# Reshaping a helical minibinder against an AMP-dependent synthetase/ligase protein

The starting design is an 81-residue minibinder that lays three of its helices against an AMP-dependent synthetase/ligase domain-containing protein from Onchocercidae.

Target sequence, possibly a single domain: MSTTPIAKAFSMIYVEELDNSCEMTVSHDDVMNGVSLIAEKLASYRNCLVAVVLPKHPAFVSAILGFIFRILETKNCFVCCSSIEMANSYRSAAVSCIISTIATEDNQLSMNIHGLQISFHHNGYYCLDEFGKDKICYLITTSGTLGERKEILVPYSCIMPNIWDFRSEFPIL

Starting binder: PLSREEIKRELEEFRDRLPEFKDDRDTLVRFAIILFGLMMEADPKDIKKLAKEFLEENREKFKEKVFRMMMIIVEMMFPNQ

Modelled complex:
Amino acid sequence: MSTTPIAKAFSMIYVEELDNSCEMTVSHDDVMNGVSLIAEKLASYRNCLVAVVLPKHPAFVSAILGFIFRILETKNCFVCCSSIEMANSYRSAAVSCIISTIATEDNQLSMNIHGLQISFHHNGYYCLDEFGKDKICYLITTSGTLGERKEILVPYSCIMPNIWDFRSEFPIL
Amino acid sequence: PLSREEIKRELEEFRDRLPEFKDDRDTLVRFAIILFGLMMEADPKDIKKLAKEFLEENREKFKEKVFRMMMIIVEMMFPNQ
Repeated sequence: MSTTPIAKAFSMIYVEELDNSCEMTVSHDDVMNGVSLIAEKLASYRNCLVAVVLPKHPAFVSAILGFIFRILETKNCFVCCSSIEMANSYRSAAVSCIISTIATEDNQLSMNIHGLQISFHHNGYYCLDEFGKDKICYLITTSGTLGERKEILVPYSCIMPNIWDFRSEFPIL
Repeated sequence: PLSREEIKRELEEFRDRLPEFKDDRDTLVRFAIILFGLMMEADPKDIKKLAKEFLEENREKFKEKVFRMMMIIVEMMFPNQ
């Protein structure tokens, strides 16, 4: 496809590689419907690490936005991973829920978002470590000085110092 | 793949269309969609660097909360350095 990224952004276009694959379009309203569905499935997790293991697909955007639009309500921590193995490898916190394309036996933990079948793999309710009264917003990894992998937990206070000022601007989906 | 100049141009087009957006929620959604479009066509390291530079250079055009949430979107969509 040769259209510009901004033109794609107002219609979100991607290519699904199948024997008869074609260019697919996902509207802004479709993205928001996916956001609402994902946010509802995540509604029971509070102060938990949630891992997203999704391909380059519009459902990934809906997952990111579903997390962000409920961030003040849930205070969940988010991490993007390339694999389920990586999602299960963090030392700083146990992952409570993995969103992936791997099928589960429970149909209520699965949904179709923009043509991608995704599942919510519940591992448990593992509260993140407390840092005083501050909650953790996301986890990133870096290489240490000696080449070791380091995990950095970024607290909400680094991002939203005046959280009460934001609550009226992001109504519940 | 898109060049760094092409990535910058797409982000500047987003900035120039800010008056067209309904509200802050719509702005965040469209920003995420543009980053996804760039993800399909460009090096993620270039996208991350240029998106962060874009946000800092245009900080005055965004409410503090929106700016910070846009930074979170960049970090979540492009988690590696």

Binder helix 2 runs from target His28 and Phe69 across Leu65 to Lys56. Helix 4 covers a greasy patch around target Ile64, Ile68 and Phe170, while helix 1 meets target Ile6 and Phe10. Every structure and binding outcome here comes from a prediction model, with nothing measured at the bench.

Each step makes one or more swaps in the baseline, the best binder so far.

## Step 1: K65D

Binder Lys65, on helix 4, lies against target Phe166, Glu169 and Phe170. With aspartate, the design scores far below the baseline. No reliable pose emerges, perhaps because the short side chain brings charge to the aromatic rings with little hydrocarbon to cover them.

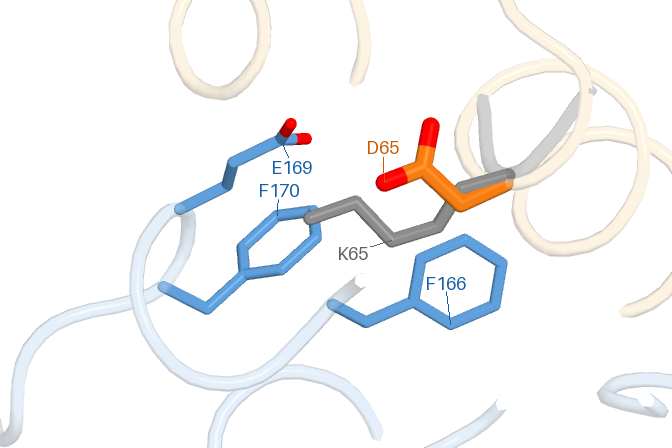
K65D, with the old side chain gray, the new one orange, and target Phe166, Glu169 and Phe170 blue. Throughout, dashed lines are the polar contacts of just the one model drawn; some don't hold up in repeat predictions, and the text doesn't count them.

## Step 2: E10L, F14Y and D26E

Binder Glu10 touches target Pro5 and hydrogen-bonds to the Ile6 backbone; binder Phe14 grazes that isoleucine, and Asp26 hydrogen-bonds to target His28. Predicted binding is reduced. Leu10 meets target Ile6, Ala9 and Phe10, Tyr14 brushes that phenylalanine, and Glu26 merely rests against the histidine. Losing the hydrogen bonds may outweigh the added packing.

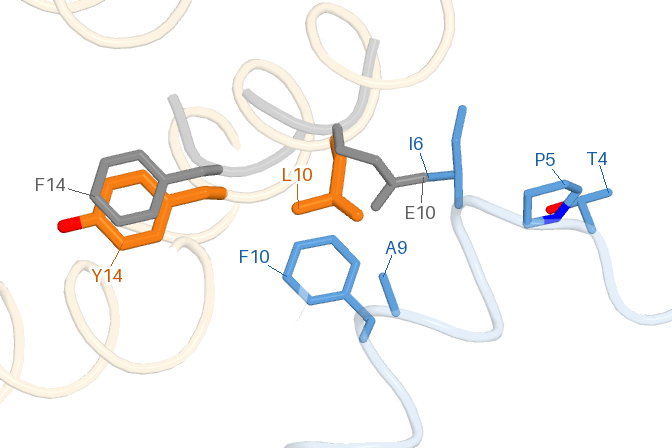
E10L and F14Y beside target Pro5, Ile6, Ala9 and Phe10.

## Step 3: E10I, A32R and E41G

Binder Glu10 holds the backbone of target Ile6, Ala32 sits on target Leu65, and Glu41 forms a salt bridge with target Lys8. Predicted binding is sharply reduced, and the binder's placement becomes uncertain. Arginine forced against a hydrophobic surface is my suspect, though the swaps cannot be separated.

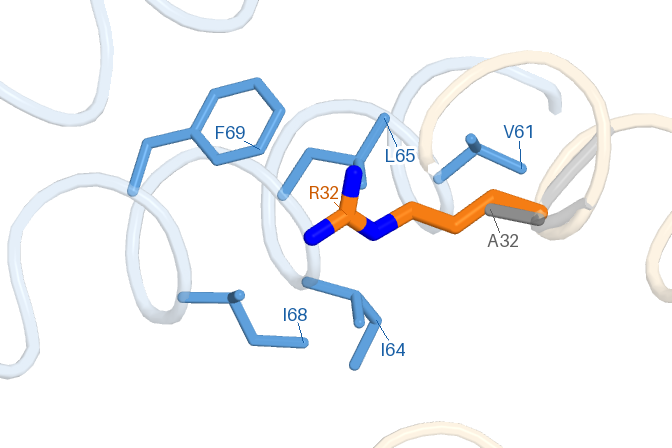
A32R among target Val61, Ile64, Leu65, Ile68 and Phe69.

## Step 4: L28V, I33V and L38M

On binder helix 2, Leu28 contacts target Phe69 and Phe170, Ile33 contacts target Ala9 and Met12, and Leu38 has no lasting partner. The variant scores far below the baseline and finds no convincing pose. The shorter valines may leave gaps, although no swap is tested alone.

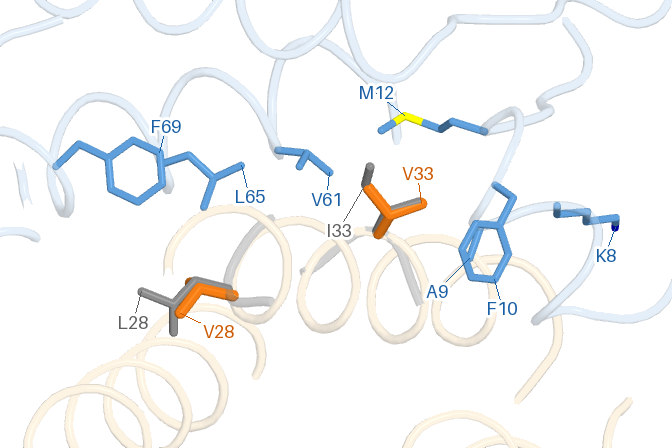
I33V and L28V with target Ala9, Met12, Leu65 and Phe69.

## Step 5: K65E

Binder Lys65, still against target Phe166, Glu169 and Phe170, becomes glutamate. Predicted binding is improved, and this becomes the baseline. Glu65 keeps both rings and drops the contact with target Glu169. Negative charge alone therefore cannot explain the aspartate result; glutamate's extra methylene probably lets it pack while holding its carboxylate clear.

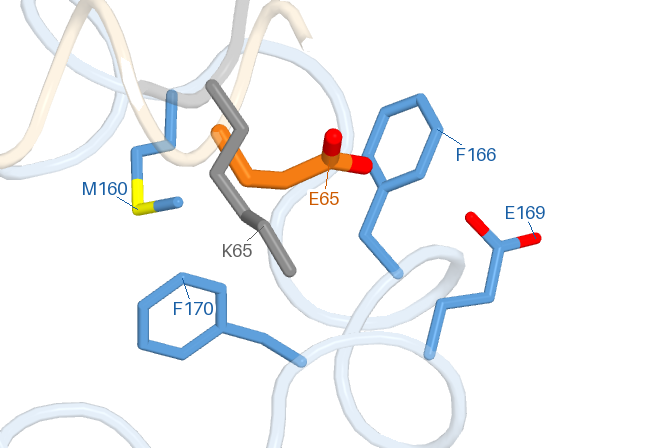
K65E beside target Phe166, Glu169 and Phe170.

## Step 6: E41H and M69Y

Binder Glu41 now touches target Ile6, while Met69 nestles among target Ile68, Ile71, Met160 and Phe170. The pair scores far below the baseline. His41 has no stable partner, Tyr69 loses target Phe170, and helix 2 sheds contacts with target Ala9 and His28. A hydroxyl may suit this oily pocket poorly, but either swap could be responsible.

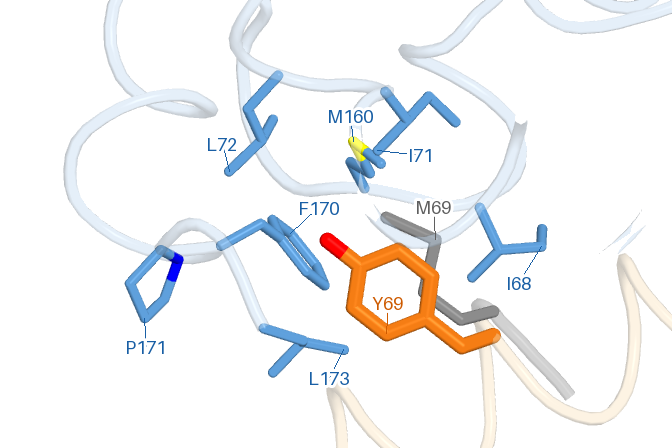
M69Y among target Ile68, Ile71, Met160 and Phe170.

## Step 7: M69F

Binder Met69, in that same pocket, changes to phenylalanine alone. Predicted binding is reduced. The ring keeps all of methionine's partners and adds target Leu72 and Ile163, so the contacts do not explain the loss.

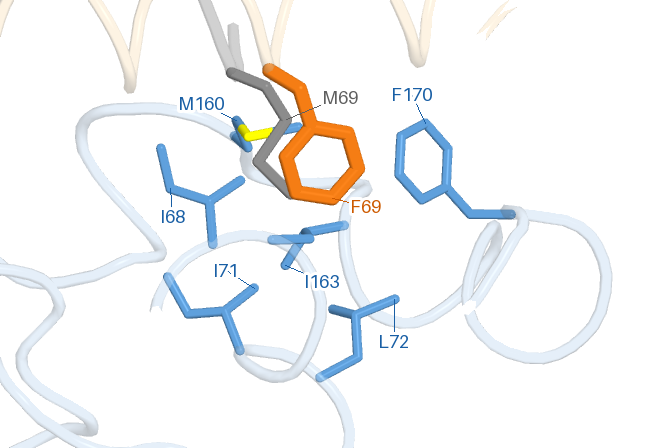
M69F with target Ile68, Ile71, Leu72, Met160, Ile163 and Phe170.

## Step 8: R25K and M69F

Binder Arg25 leans on target Phe69, and binder Met69 occupies the pocket by target Ile68. Together the swaps score above the baseline, and both carry forward. Each new side chain keeps its predecessor's partners, while binder Glu75 gains a hydrogen bond to target Tyr138 and binder Ile33 reaches target Phe10. Only R25K distinguishes this from step 7, so lysine helps in this background, perhaps by letting the helices settle differently.

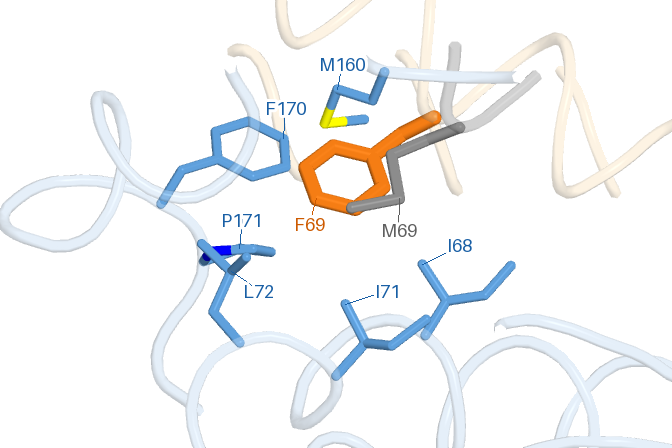
M69F surrounded by target Ile68, Ile71, Met160 and Phe170.

## Step 9: M39F, F69L and M77I

Binder Met39 touches target Lys56 and Phe60, binder Phe69 fills its pocket, and Met77 meets target Phe60 and Ile64. The result scores below the baseline. Phe39 loses target Phe60, Leu69 loses target Ile71, and Ile77 keeps the same neighbours. The hydrogen bond to target Tyr138 also disappears, so several small losses may be adding up.

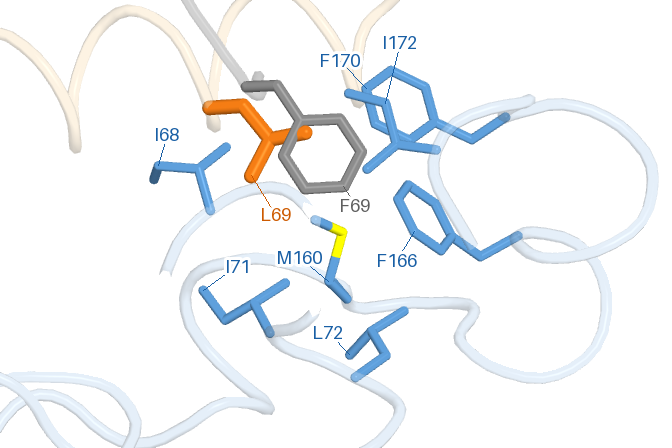
F69L near target Ile68, Ile71, Met160 and Phe170.

## Step 10: V66Y

Binder Val66, on helix 4, makes no consistent contact with the target. With tyrosine, predicted binding is greatly reduced. The ring finds no lasting partner either, but the pose shifts and binder Met77 leaves target Ile64. The added bulk may disturb the binder's own packing.

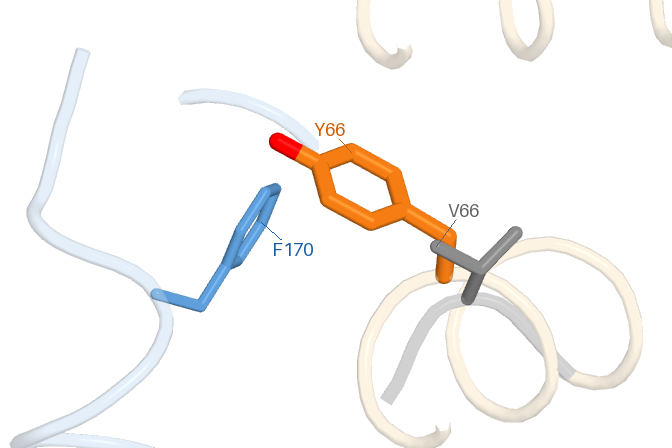
V66Y and target Phe170.

## Step 11: R17Q, L28H and R68Y

Binder Arg17 touches target Ile6, Leu28 sits against target Phe69 and Phe170, and Arg68 lies on target Met160. This combination scores far below the baseline, without a dependable pose. Polar histidine in leucine's hydrophobic seat is a plausible cause, though the other swaps may contribute.

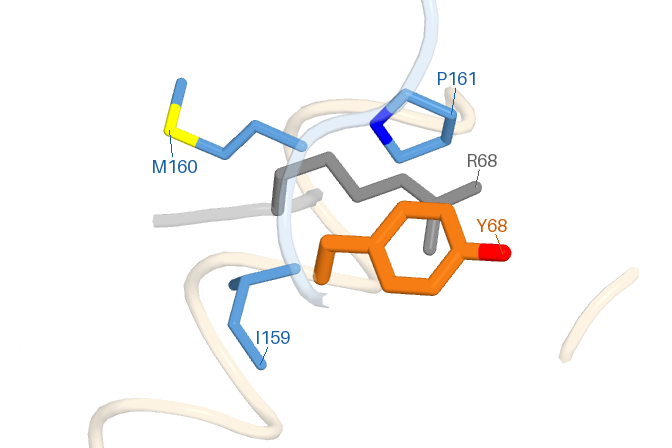
R68Y beside target Ile159, Met160 and Pro161.

## Step 12: K25F

Binder Lys25 rests on target Phe69. Replacing it with phenylalanine leaves predicted binding much reduced and the pose unresolved. An aromatic neighbour evidently does not guarantee useful stacking; this spot may need a flexible chain with a charged tip.

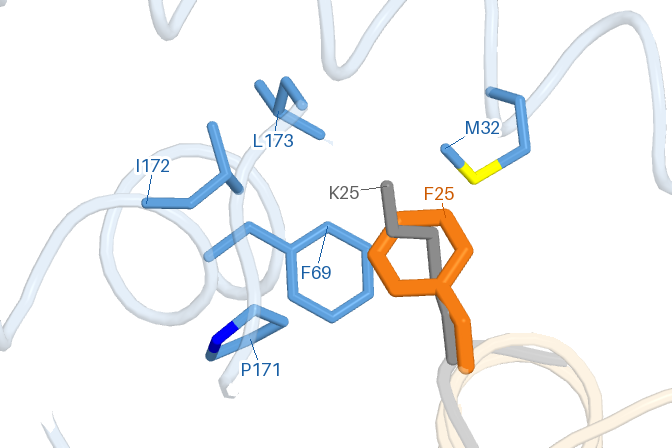
K25F near target Met32, Phe69 and Ile172.

## Step 13: R68M

Binder Arg68, lying along target Met160, becomes methionine. The design scores above the baseline and replaces it. Met68 keeps that contact and adds target Ile163, while distant binder Glu10 regains its hydrogen bond to target Ile6. An uncharged chain probably matches this nonpolar patch better.

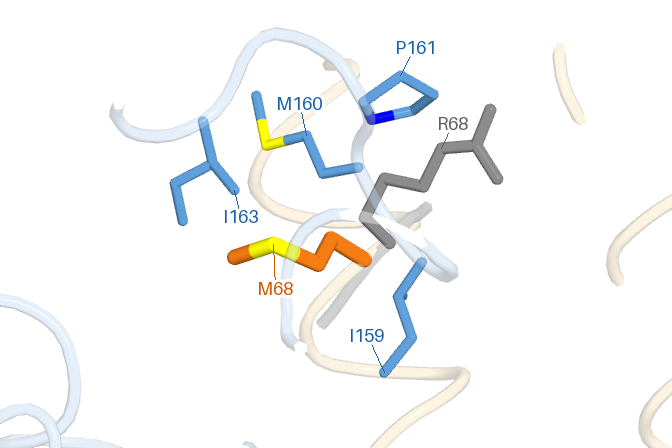
R68M with target Ile159, Met160, Pro161 and Ile163.

## Step 14: L2I and F36M

Binder Leu2 only skims target Ile6, whereas Phe36 presses against target Lys56, His57, Pro58 and Val61. Predicted binding is strongly reduced. Ile2 has no steady partner, and Met36 trades target His57 and Pro58 for Phe60. Losing the broad ring seems the likelier cause, though it is not isolated.

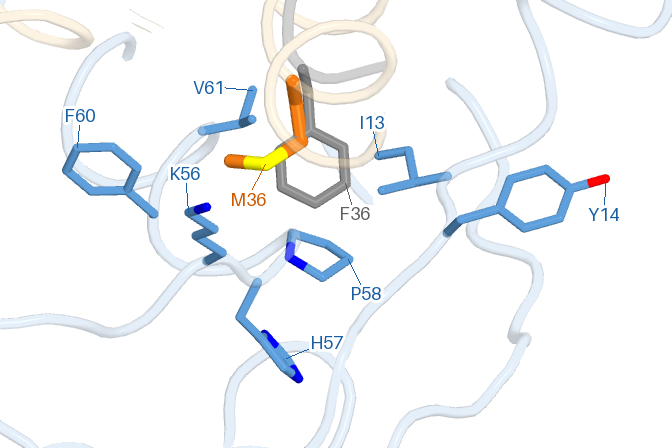
F36M among target Lys56, His57, Pro58, Phe60 and Val61.

## Step 15: E13T

Binder Glu13, on helix 1, contacts target Ala7 and Lys8. With threonine, predicted binding is essentially unchanged, and the baseline stays. Thr13 retains only the alanine contact, suggesting that touching the lysine contributes little.

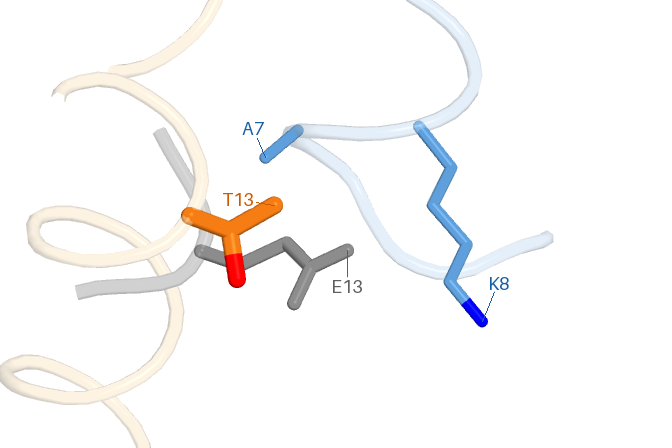
E13T beside target Ala7 and Lys8.

## Step 16: M39W

Binder Met39 lies against target Lys56 and Phe60. Tryptophan scores about level with the baseline and is not kept. It holds both partners and adds a backbone hydrogen bond with the lysine, but binder Met77 loses target Phe60, possibly cancelling the gain.

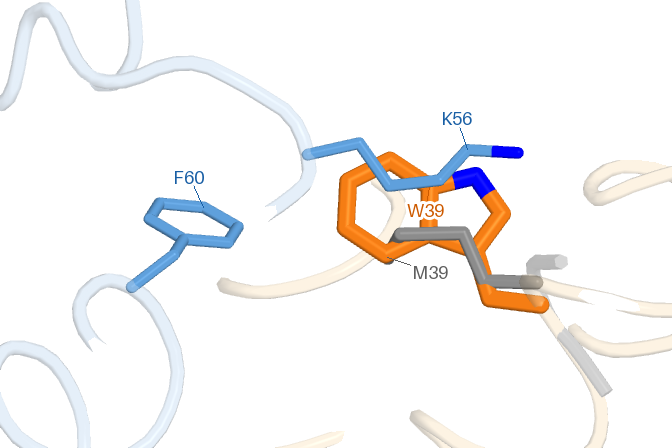
M39W beside target Lys56 and Phe60.

## Step 17: K25N

Binder Lys25 now touches target Met32 as well as Phe69. The asparagine variant scores far below the baseline and cannot be placed with confidence. Polarity alone seems insufficient: arginine and lysine share a reach and positive charge that asparagine and phenylalanine lack.

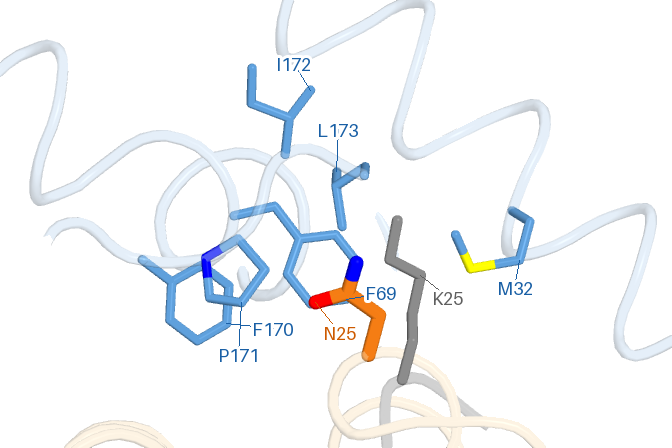
K25N near target Met32, Phe69 and Phe170.

## Step 18: R30P, I72F and P79I

Binder Arg30 contacts target Phe10 and His28, Ile72 contacts target Ile68, Cys137 and Ile159, and Pro79, just past helix 4, touches target Cys80. Predicted binding is improved, and all three swaps are kept.

Pro30 adds target Ala7. Phe72 gives up target Ile159 but gains Ile71, Tyr156 and Met160. Ile79 extends onto target Phe78, Tyr138 and Ile140, and neighbouring binder Asn80 hydrogen-bonds to the backbone of target Cys80. Fuller hydrophobic coverage is a likely explanation, but no single swap can take the credit.

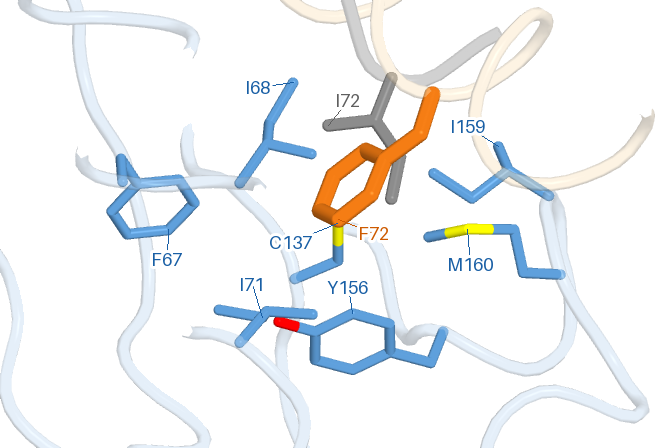
I72F among target Ile68, Ile71, Cys137, Tyr156, Ile159 and Met160.

## The final design: R25K, R30P, K65E, R68M, M69F, I72F and P79I

The step 18 design is the best overall, scoring far above the start with a confidently predicted interface.

Final binder: PLSREEIKRELEEFRDRLPEFKDDKDTLVPFAIILFGLMMEADPKDIKKLAKEFLEENREKFKEEVFMFMMFIVEMMFINQ

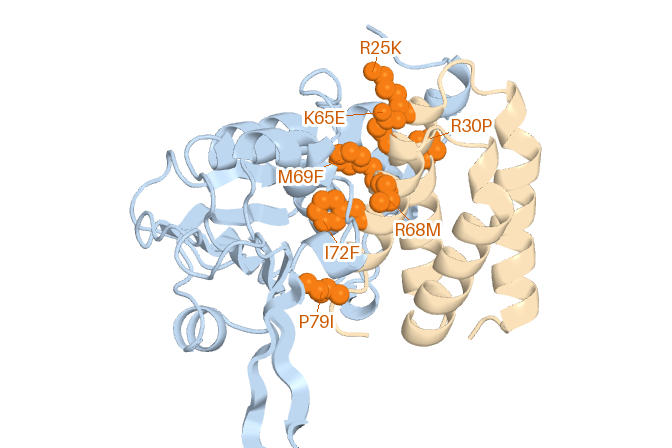
The final complex, with the target pale blue, the binder pale orange and side chains that differ from the start as orange spheres.

## What this target wants

The predictions favor a broad hydrophobic face built from binder helices 2 and 4. On helix 2, that means aliphatic Leu28, Val29 and Ile33, small Ala32 and aromatic Phe36, covering the target from Phe10 and Met12 to Val61, Leu65 and Phe69. The evidence for these comes from contacts and combined swaps only.

On helix 4, the favored design sets nonpolar Met68 against target Met160 and gathers binder Phe69, Phe72, Ile73 and Met76 around target Ile68. Binder Ile79 carries that surface onto the target's strands, flanked by hydrogen bonds from binder Glu75 and Asn80. Phenylalanine at binder position 69 comes out ahead only when accompanied by Lys25.

Where charged binder residues meet the target's rings, the predictions favor long, flexible chains: lysine at 25 and glutamate at 65. Binder positions 13 and 39 look more tolerant, accepting threonine and tryptophan respectively. The predictions argue against short polar residues at 25 or 65, phenylalanine at 25 and tyrosine at 66. More tentatively, they disfavor shrinking the side chains of the hydrophobic face or putting polar groups into it.